# Side-chain swaps in a minibinder against a Lar family protein

The target was a Lar family restriction alleviation protein from the Burkholderia cepacia complex, or possibly one domain of it. Its binding site was a largely nonpolar, helical surface bordered by loops.

Target sequence: MTSKLPACPFCGFVDCTVSRGLISKWSFVYCPGCLAEGPACNTEDEAIAAWARRAPTQQPSGDVTEQPSLTNPLTPYGMLVRALRIVAQTSLHDMSQALLLSPAKLSEMEFGREPVTSEIVREVGTYFESLGIHNMRPALQYAVDAARAQGGEQK

Starting minibinder, 68 residues: SFFYRFLDENLTARDVREILREEIAKEEAMGEPEAVEFRRALEGVTSNEELADVLVEFTIWYLRRANQ

Backbone model:
């Protein structure tokens, strides 16, 4: 029995988990029972506290320009890149060094607060190829395009 | 949704495999014929490279349906 976290305030599921970036120090709780997600916080303790309160304070807006996708903090591109980093057993920091981009800039692209260019897609795809995960560039480009199409299909 | 499950960067490759299994099973229960092929592909995965291939193919398939 794992009870490190309080039960999900939306559905009562008792086995929620805390996400934590080793380098970014970015934390949140999610519930696999109902797919609810807590707010992203700088520390695990803050993420857990915000989760216990259910719908916590809005994020400050001091550092972000909006993007068309407002329904998910990660874009399809961002989700895919994060999942691929997990599978490739690499980190945001290692990726930032390979691409010569700050971890913050990479994170902003994943959350849709920085644009993702075709050049970035190419470089990211090449990075994953160097880790033995090949043929990622077309998939990453499709994920970028899918987010744009979803925004453009709001008709 | 499927995408929210990957906000947690503390997941392991085994966690990714389990998430994919659950999402594919949902699609199979809804009668999607491609889900059977994804399930078979996932069952045959023996390396992280193969897992990444299934992840990508399923993600693209999932996104294509959203674009219809």
């Amino acid at each position: 029995m794992t009870s490190k976290l309080p039960a999900c305030p939306f559905c009562g599921f008792v086995d929620c988990t805390v996400s934590r970036g080793l380098i970014s120090k970015w934390s949140f709780v999610y519930c696999p029972g109902c797919l609810a997600e807590g707010p992203a916080c700088n520390t695990e303790d803050e993420a857990i506290a915000a989760w216990a309160r259910r719908a916590p304070t809005q994020q400050p807006s001091g550092d972000v320009t909006e993007q068309p996708s407002l329904t998910n903090p990660l874009t399809p591109y961002g989700m895919l890149v994060r999942a691929l980093r997990i599978v490739a057993q690499t980190s945001l920091h290692d990726m930032s060094q390979a691409l010569l981009l700050s971890p913050a800039k990479l994170s902003e692209m994943e959350f849709g607060r920085e644009p993702v260019t075709s050049e970035i897609v190419r470089e990211v795809g090449t990075y994953f190829e160097s880790l033995g995960i090949h043929n990622m560039r077309p998939a990453l480009q499709y994920a970028v395009d899918a987010a744009r199409a979803q925004g453009g299909e709001q008709k | 949704s499927f995408f929210y499950r990957f906000l947690d960067e503390n997941l392991t490759a085994r966690d990714v495999r389990e998430i994919l299994r659950e999402e594919i099973a949902k699609e199979e229960a809804m009668g999607e014929p491609e889900a059977v092929e994804f399930r078979r592909a996932l069952e045959g995965v023996t390396s992280n490279e193969e897992l990444a291939d299934v992840l990508v193919e399923f993600t693209i398939w999932y996104l294509r349906r959203a674009n219809q």

The site ran mainly over target residues P73 to Q89 and G132 to Q150. The binder faced it with helix 1, the following loop, the start of helix 2 and much of helix 4. All structures and binding outcomes here were computed, not measured. Each variant was made from the working design, meaning the best so far, and compared with it.

## Helix 4 and the N-terminal segment

With Y4N+N10E+V56F+L63F, the binder was predicted to bind far less avidly, and it could not be placed reliably on the target. Binder L63 had rested among target P76, Y142, A143 and A146, and binder V56 against target M136 and A139, so the phenylalanines may have crowded these sites. Binder Y4 also gave up a ring that had met target P73, while N10 had no stable partner. No single swap could be blamed.

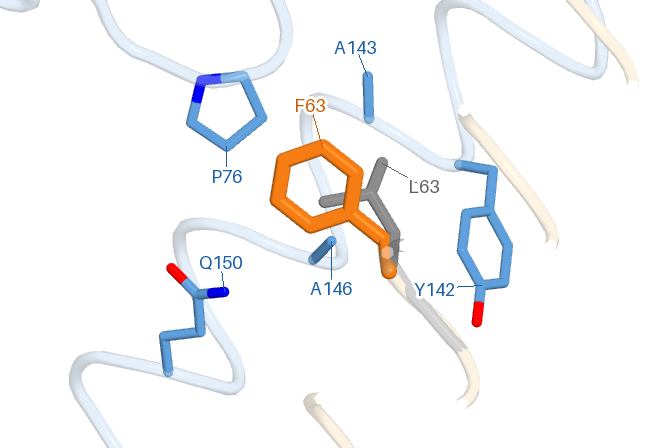
Binder swap L63F with target P76, Y142, A143 and A146, showing the old side chain in gray, the new in orange and the target residues in blue. Each close-up shows one of several predicted models, with close polar atoms joined by dashes; a bond that most other predictions lack is treated as absent in the text.

R5M+L63N made the modelled binding much worse, leaving no dependable pose. Binder R5 had made no lasting contact, so suspicion fell on L63N. A polar amide probably suited the nonpolar patch around target P76 and Y142 poorly.

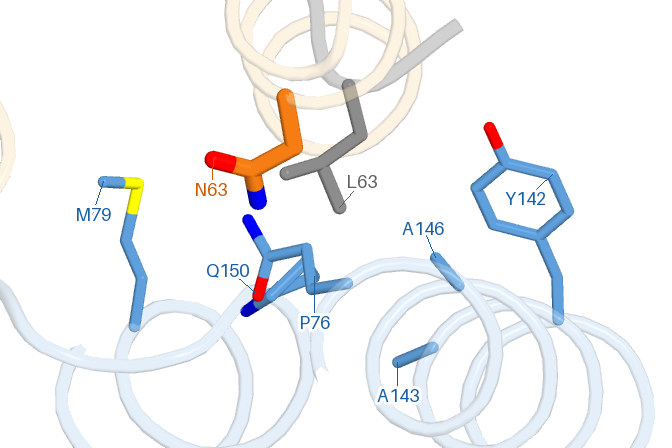
Binder swap L63N with target P76, M79, Y142 and A146.

In the R5F+F6A+V16F+V56F variant, predicted recognition was far poorer than in the working design, and the binder's placement was uncertain. F6A removed a ring from target M79 and A83, whereas V16F added one where valine had met target I86 and V87. V56F had now appeared in two large losses, which suggested crowding without isolating it.

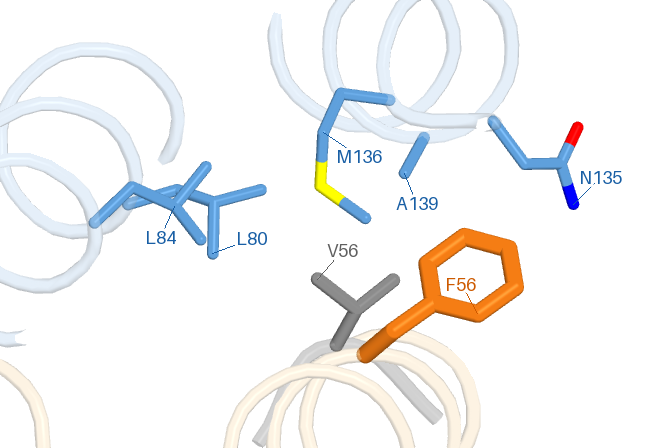
Binder swap V56F with target L80, L84, M136 and A139.

With D8M, the binder was expected to bind less avidly. Neither side chain held a steady contact, but the pose moved. Binder L7 lost its packing against target L74 and its backbone hydrogen bond to target R82, and binder E9 lost its salt bridge to that arginine. The aspartate may have helped shape the loop that presented its neighbours.

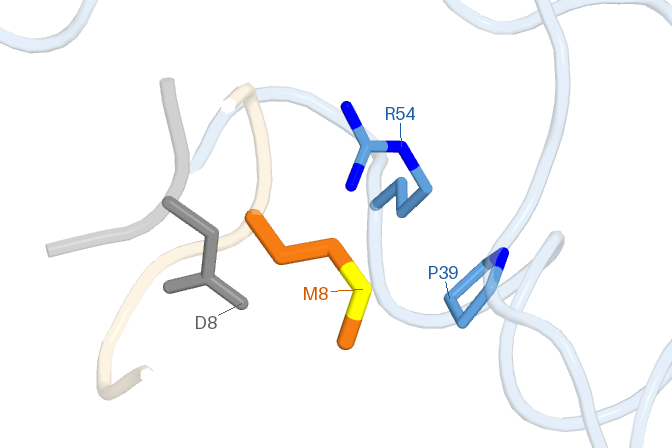
Binder swap D8M with target P39 and R54.

F2E+F3Y+L11P+A52I made predicted binding much worse, and no trustworthy complex emerged. Binder F2 and F3 had covered target M79, binder L11 had met target I86, and binder A52 had sat against target I133. A new charge, a constrained loop or extra bulk could each have been responsible. The start remained the working design.

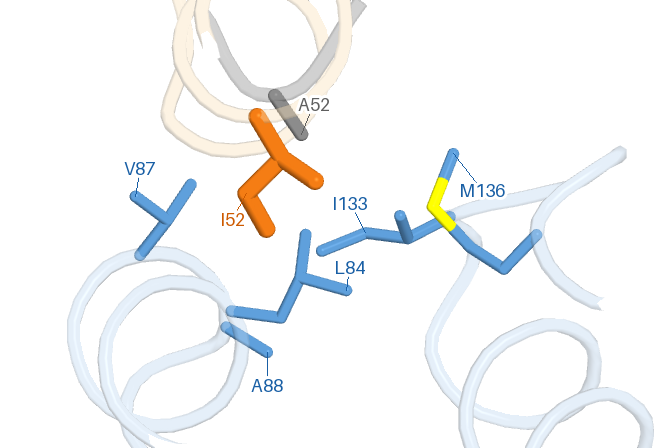
Binder swap A52I with target L84, V87, I133 and M136.

## The rim of the site

In the F3Y+E49Q variant, computed recognition improved, and both swaps were carried forward. In a shifted pose, binder Y3 kept the contact with target M79 and also reached P76. Binder E49 had only grazed target G132 and H134, whereas Q49 lay against target I133 and H134 and hydrogen-bonded to the H134 backbone. Binder A52 also gained target M136. Either swap could have supplied the benefit.

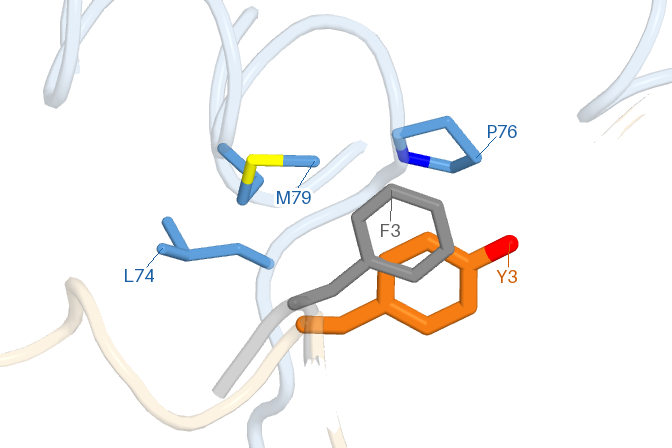
Binder swap F3Y with target L74, P76 and M79.

With A13P, the binder was predicted to bind more avidly, and the swap joined the working design. Alanine had scarcely reached target I86 and V87, while proline settled against V87 and Q89. Proline often suits the first turn of a helix, so it may have steadied binder helix 2 as well as adding contact surface.

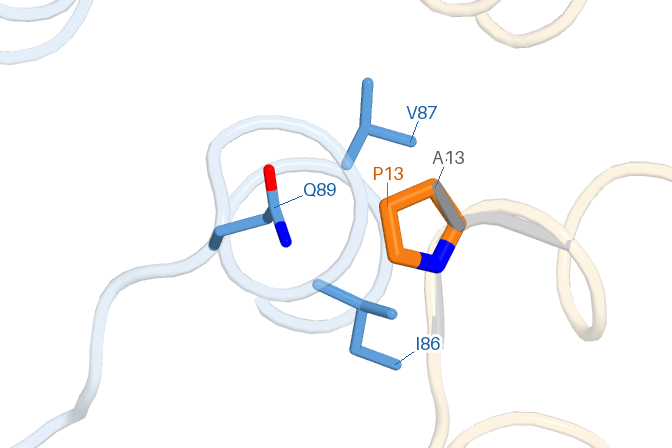
Binder swap A13P with target I86, V87 and Q89.

## Along the face of helix 4

E27Y+V56A+T59V+I60V made the modelled binding better, and all four swaps were kept. Binder A56 retained target M136 but let go of A139, and binder V59 retained target M79 but not L80. Binder V60 stayed on target A139 and Y142 while losing W26, and binder position 27 had no steady partner either way. The contacts alone did not explain the gain. Smaller side chains may have fitted more easily, or replacing the threonine hydroxyl with a methyl may have suited the nonpolar surface.

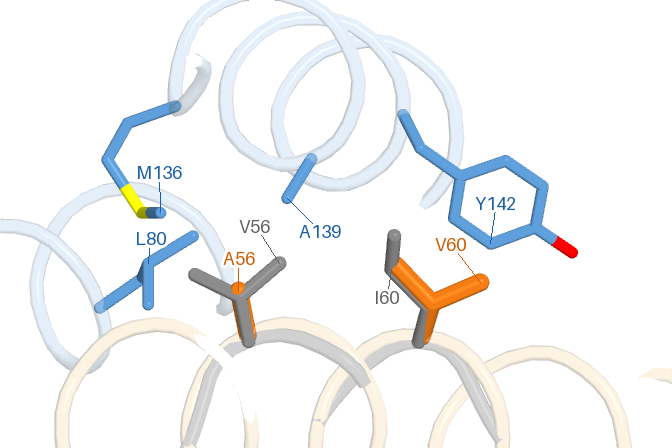
Binder swaps V56A+I60V with target L80, M136, A139 and Y142.

In the M30D+L55K variant, predicted recognition was far poorer, with no reliable binding arrangement. Binder M30 had no regular contact, but L55 had nestled against target L80, A83 and L84. The cost of burying a charge among those residues was the likeliest cause.

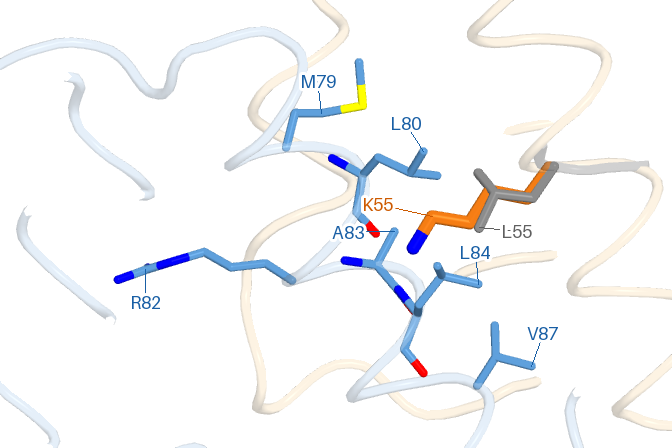
Binder swap L55K with target L80, A83, L84 and V87.

With Q49E, the binder was expected to bind about as before, and the working design kept Q49. The glutamate only brushed target G132 and I133, and the hydrogen bond to target H134 disappeared. Binder A52 lost target M136, while binder Y3 gained target T75. That hydrogen bond therefore seemed dispensable, which pointed to F3Y as the more useful half of the earlier pair, although the background had since changed.

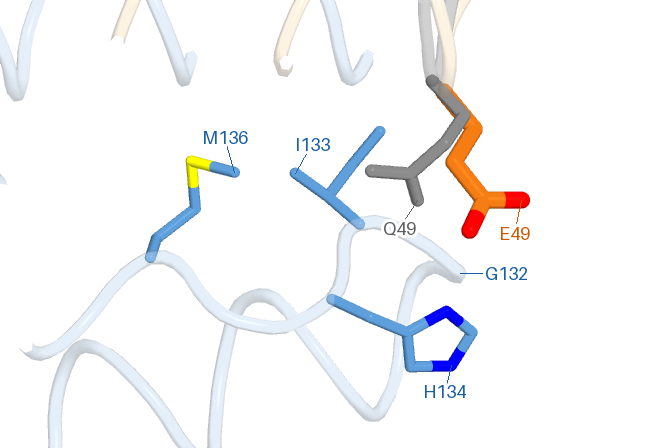
Binder swap Q49E with target G132, I133 and H134.

## Around the target helix bearing R82 and A83

S1K+L7V+V16Q+N48V made computed binding much worse. Binder V7 lacked the leucine's contact with target F111 and its backbone hydrogen bond to target R82. Binder V48 met target I133, giving up the asparagine's hydrogen bond to the backbone of target V87. Binder Q16 bonded to the backbone of target A83 but left V87, and binder position 1 remained unengaged. As the pose shifted, binder L55 came away from target L80 and L84, so the new contacts apparently could not repay the lost packing.

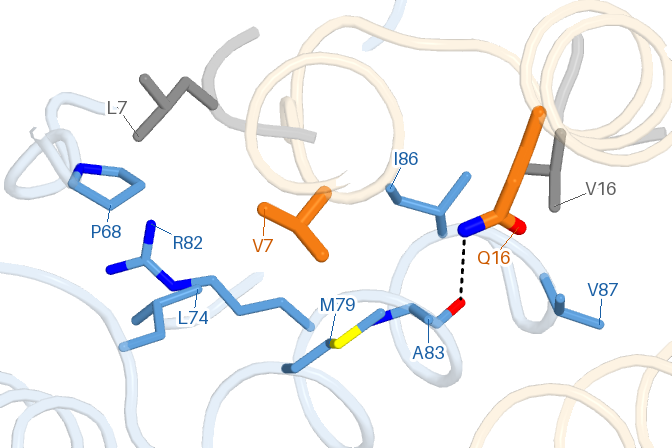
Binder swaps L7V+V16Q with target L74, M79, R82, A83 and I86.

In the L11S+L55W variant, modelled recognition was poorer than in the working design. Binder S11 still touched target I86, and binder W55 kept target L80 and A83 but lost L84. The binder moved, drawing its F6 off target A83 and its L7 off target L74 and F111. Tryptophan may have been too bulky for the leucine's place, though the serine could also have contributed.

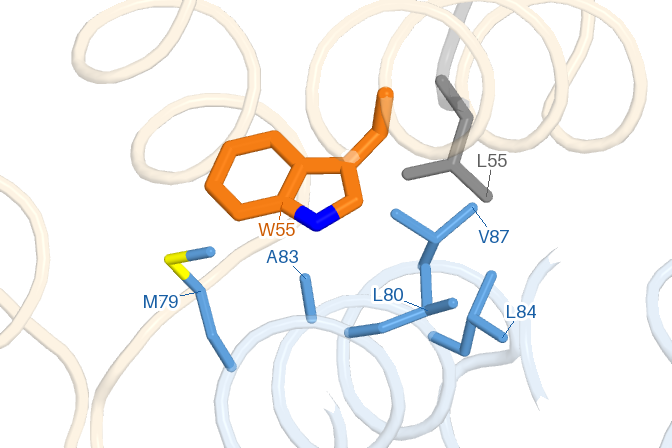
Binder swap L55W with target L80, A83 and L84.

With F6I+R64K, the binder was predicted to hold the target less tightly. In an altered pose, binder I6 met target R82 and A83, where phenylalanine had covered M79 and A83. Binder K64 leaned on target Y142, which arginine had only skimmed. Aromatic rings pair well with methionine, and losing that pairing plausibly outweighed the added contact.

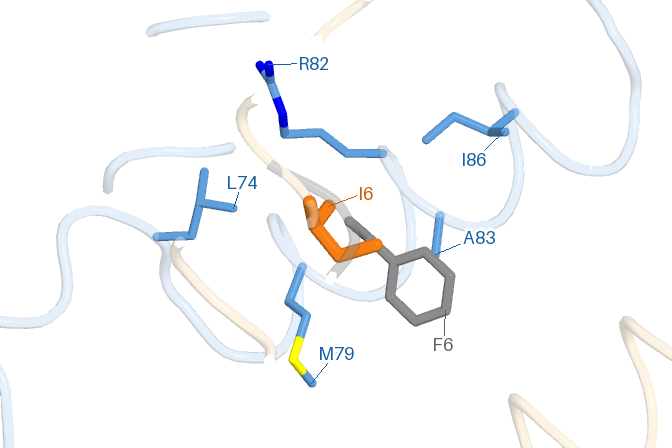
Binder swap F6I with target M79, R82 and A83.

E22D+L55R made the expected binding far worse and left the pose unresolved. E22D was a conservative change at a binder position without stable target contact. L55R, like L55K, put a charge where leucine had met target L80, A83 and L84, strengthening the inference that this spot needed a nonpolar residue.

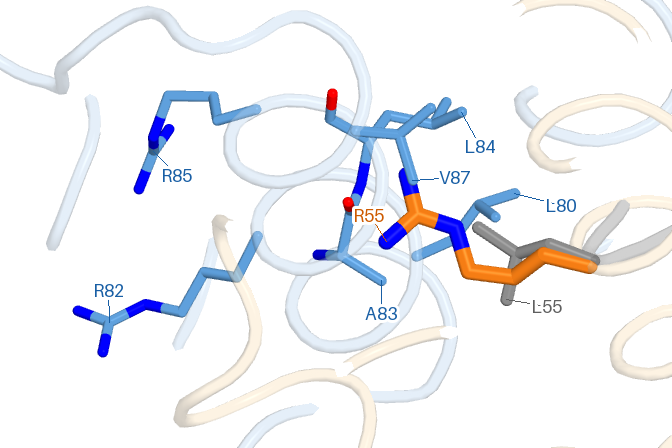
Binder swap L55R with target L80, R82, A83 and L84.

## The loop after helix 1 and the end of helix 4

In the Y4F+E9N+V16E+R65E variant, predicted recognition was poorer. Binder E9 had formed salt bridges with target R82 and R85, whereas N9 had no consistent partner. Binder F4 moved from target P73 to P68 and S69, binder E16 brought a charge against target A83 and V87, and binder position 65 stayed unengaged. Binder L7 also lost its hold on target L74 and R82. Both the missing loop charge and the new charge on a nonpolar surface were plausible causes.

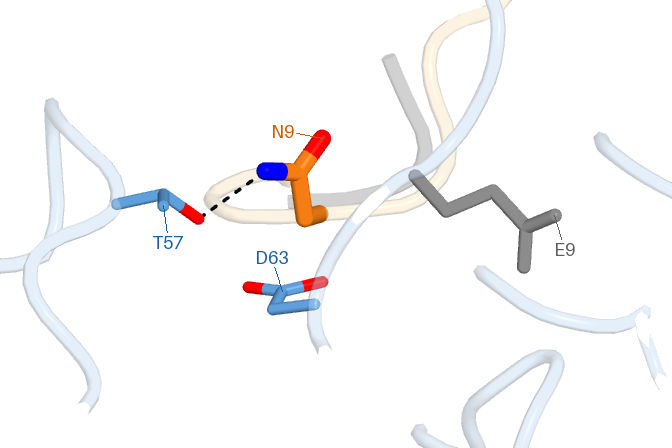
Binder swap E9N with target T57 and D63.

With Y4M+E9D+K26S+L63V, the binder was modelled to bind much as before, so the working design stood. Although the pose shifted, binder M4 still met target P73, and binder D9 kept a salt bridge to target R82, though not R85. Binder V63 held target P76 and Y142 without reaching A143 or A146, and binder position 26 had no steady contact. Preserving an acid in the loop and a nonpolar residue near the helix end appeared sufficient.

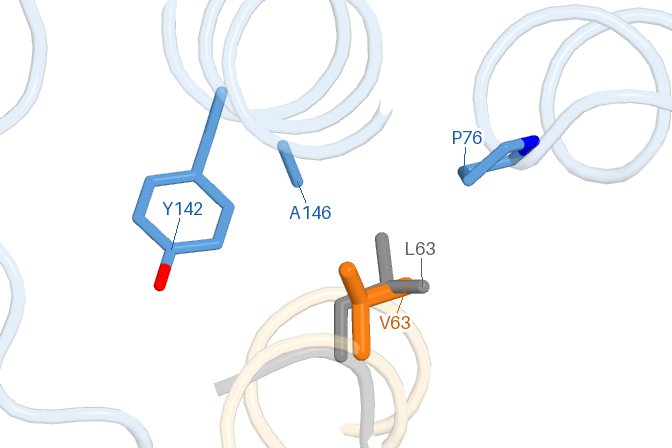
Binder swap L63V with target P76, Y142 and A146.

## The interface as a whole

The best design of the series carried F3Y+A13P+E27Y+E49Q+V56A+T59V+I60V and was predicted to bind far better than the start.

Final sequence: SFYYRFLDENLTPRDVREILREEIAKYEAMGEPEAVEFRRALEGVTSNQELADVLAEFVVWYLRRANQ

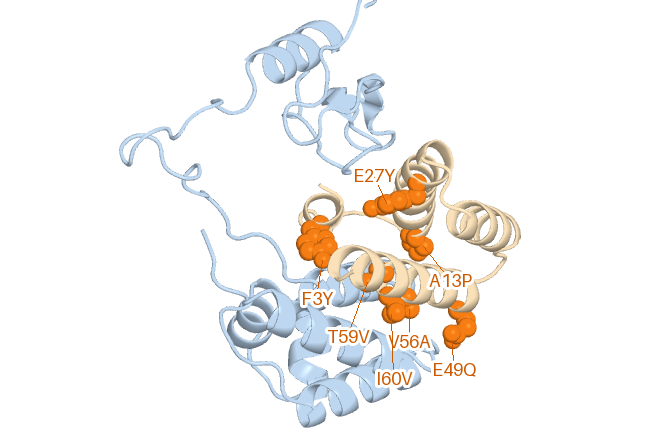
The final complex, with the target in pale blue, the binder in pale orange and the side chains that differ from the start as orange spheres.

The predictions favored a binder whose helix 4 presented modestly sized nonpolar side chains. That meant leucine at binder position 55 against target L80, A83 and L84, and leucine or valine at binder position 63 against target P76 and Y142. Between them lay the compact A56, V59 and V60, supported only as a group together with E27Y.

Around this core, they favored aromatic rings at binder positions 3 and 6 over target M79, and binder P13 and V16 against target V87. In the loop, they favored keeping binder L7 and D8, with an acid at position 9 facing target R82. Binder position 49 accepted glutamine or glutamate.

The changes to avoid, mostly inferred from combined swaps, were charge or great bulk at binder position 55, a polar amide at 63, a large ring at 56, polar or bulky replacements at 16, and loop changes that loosened the hold on target R82.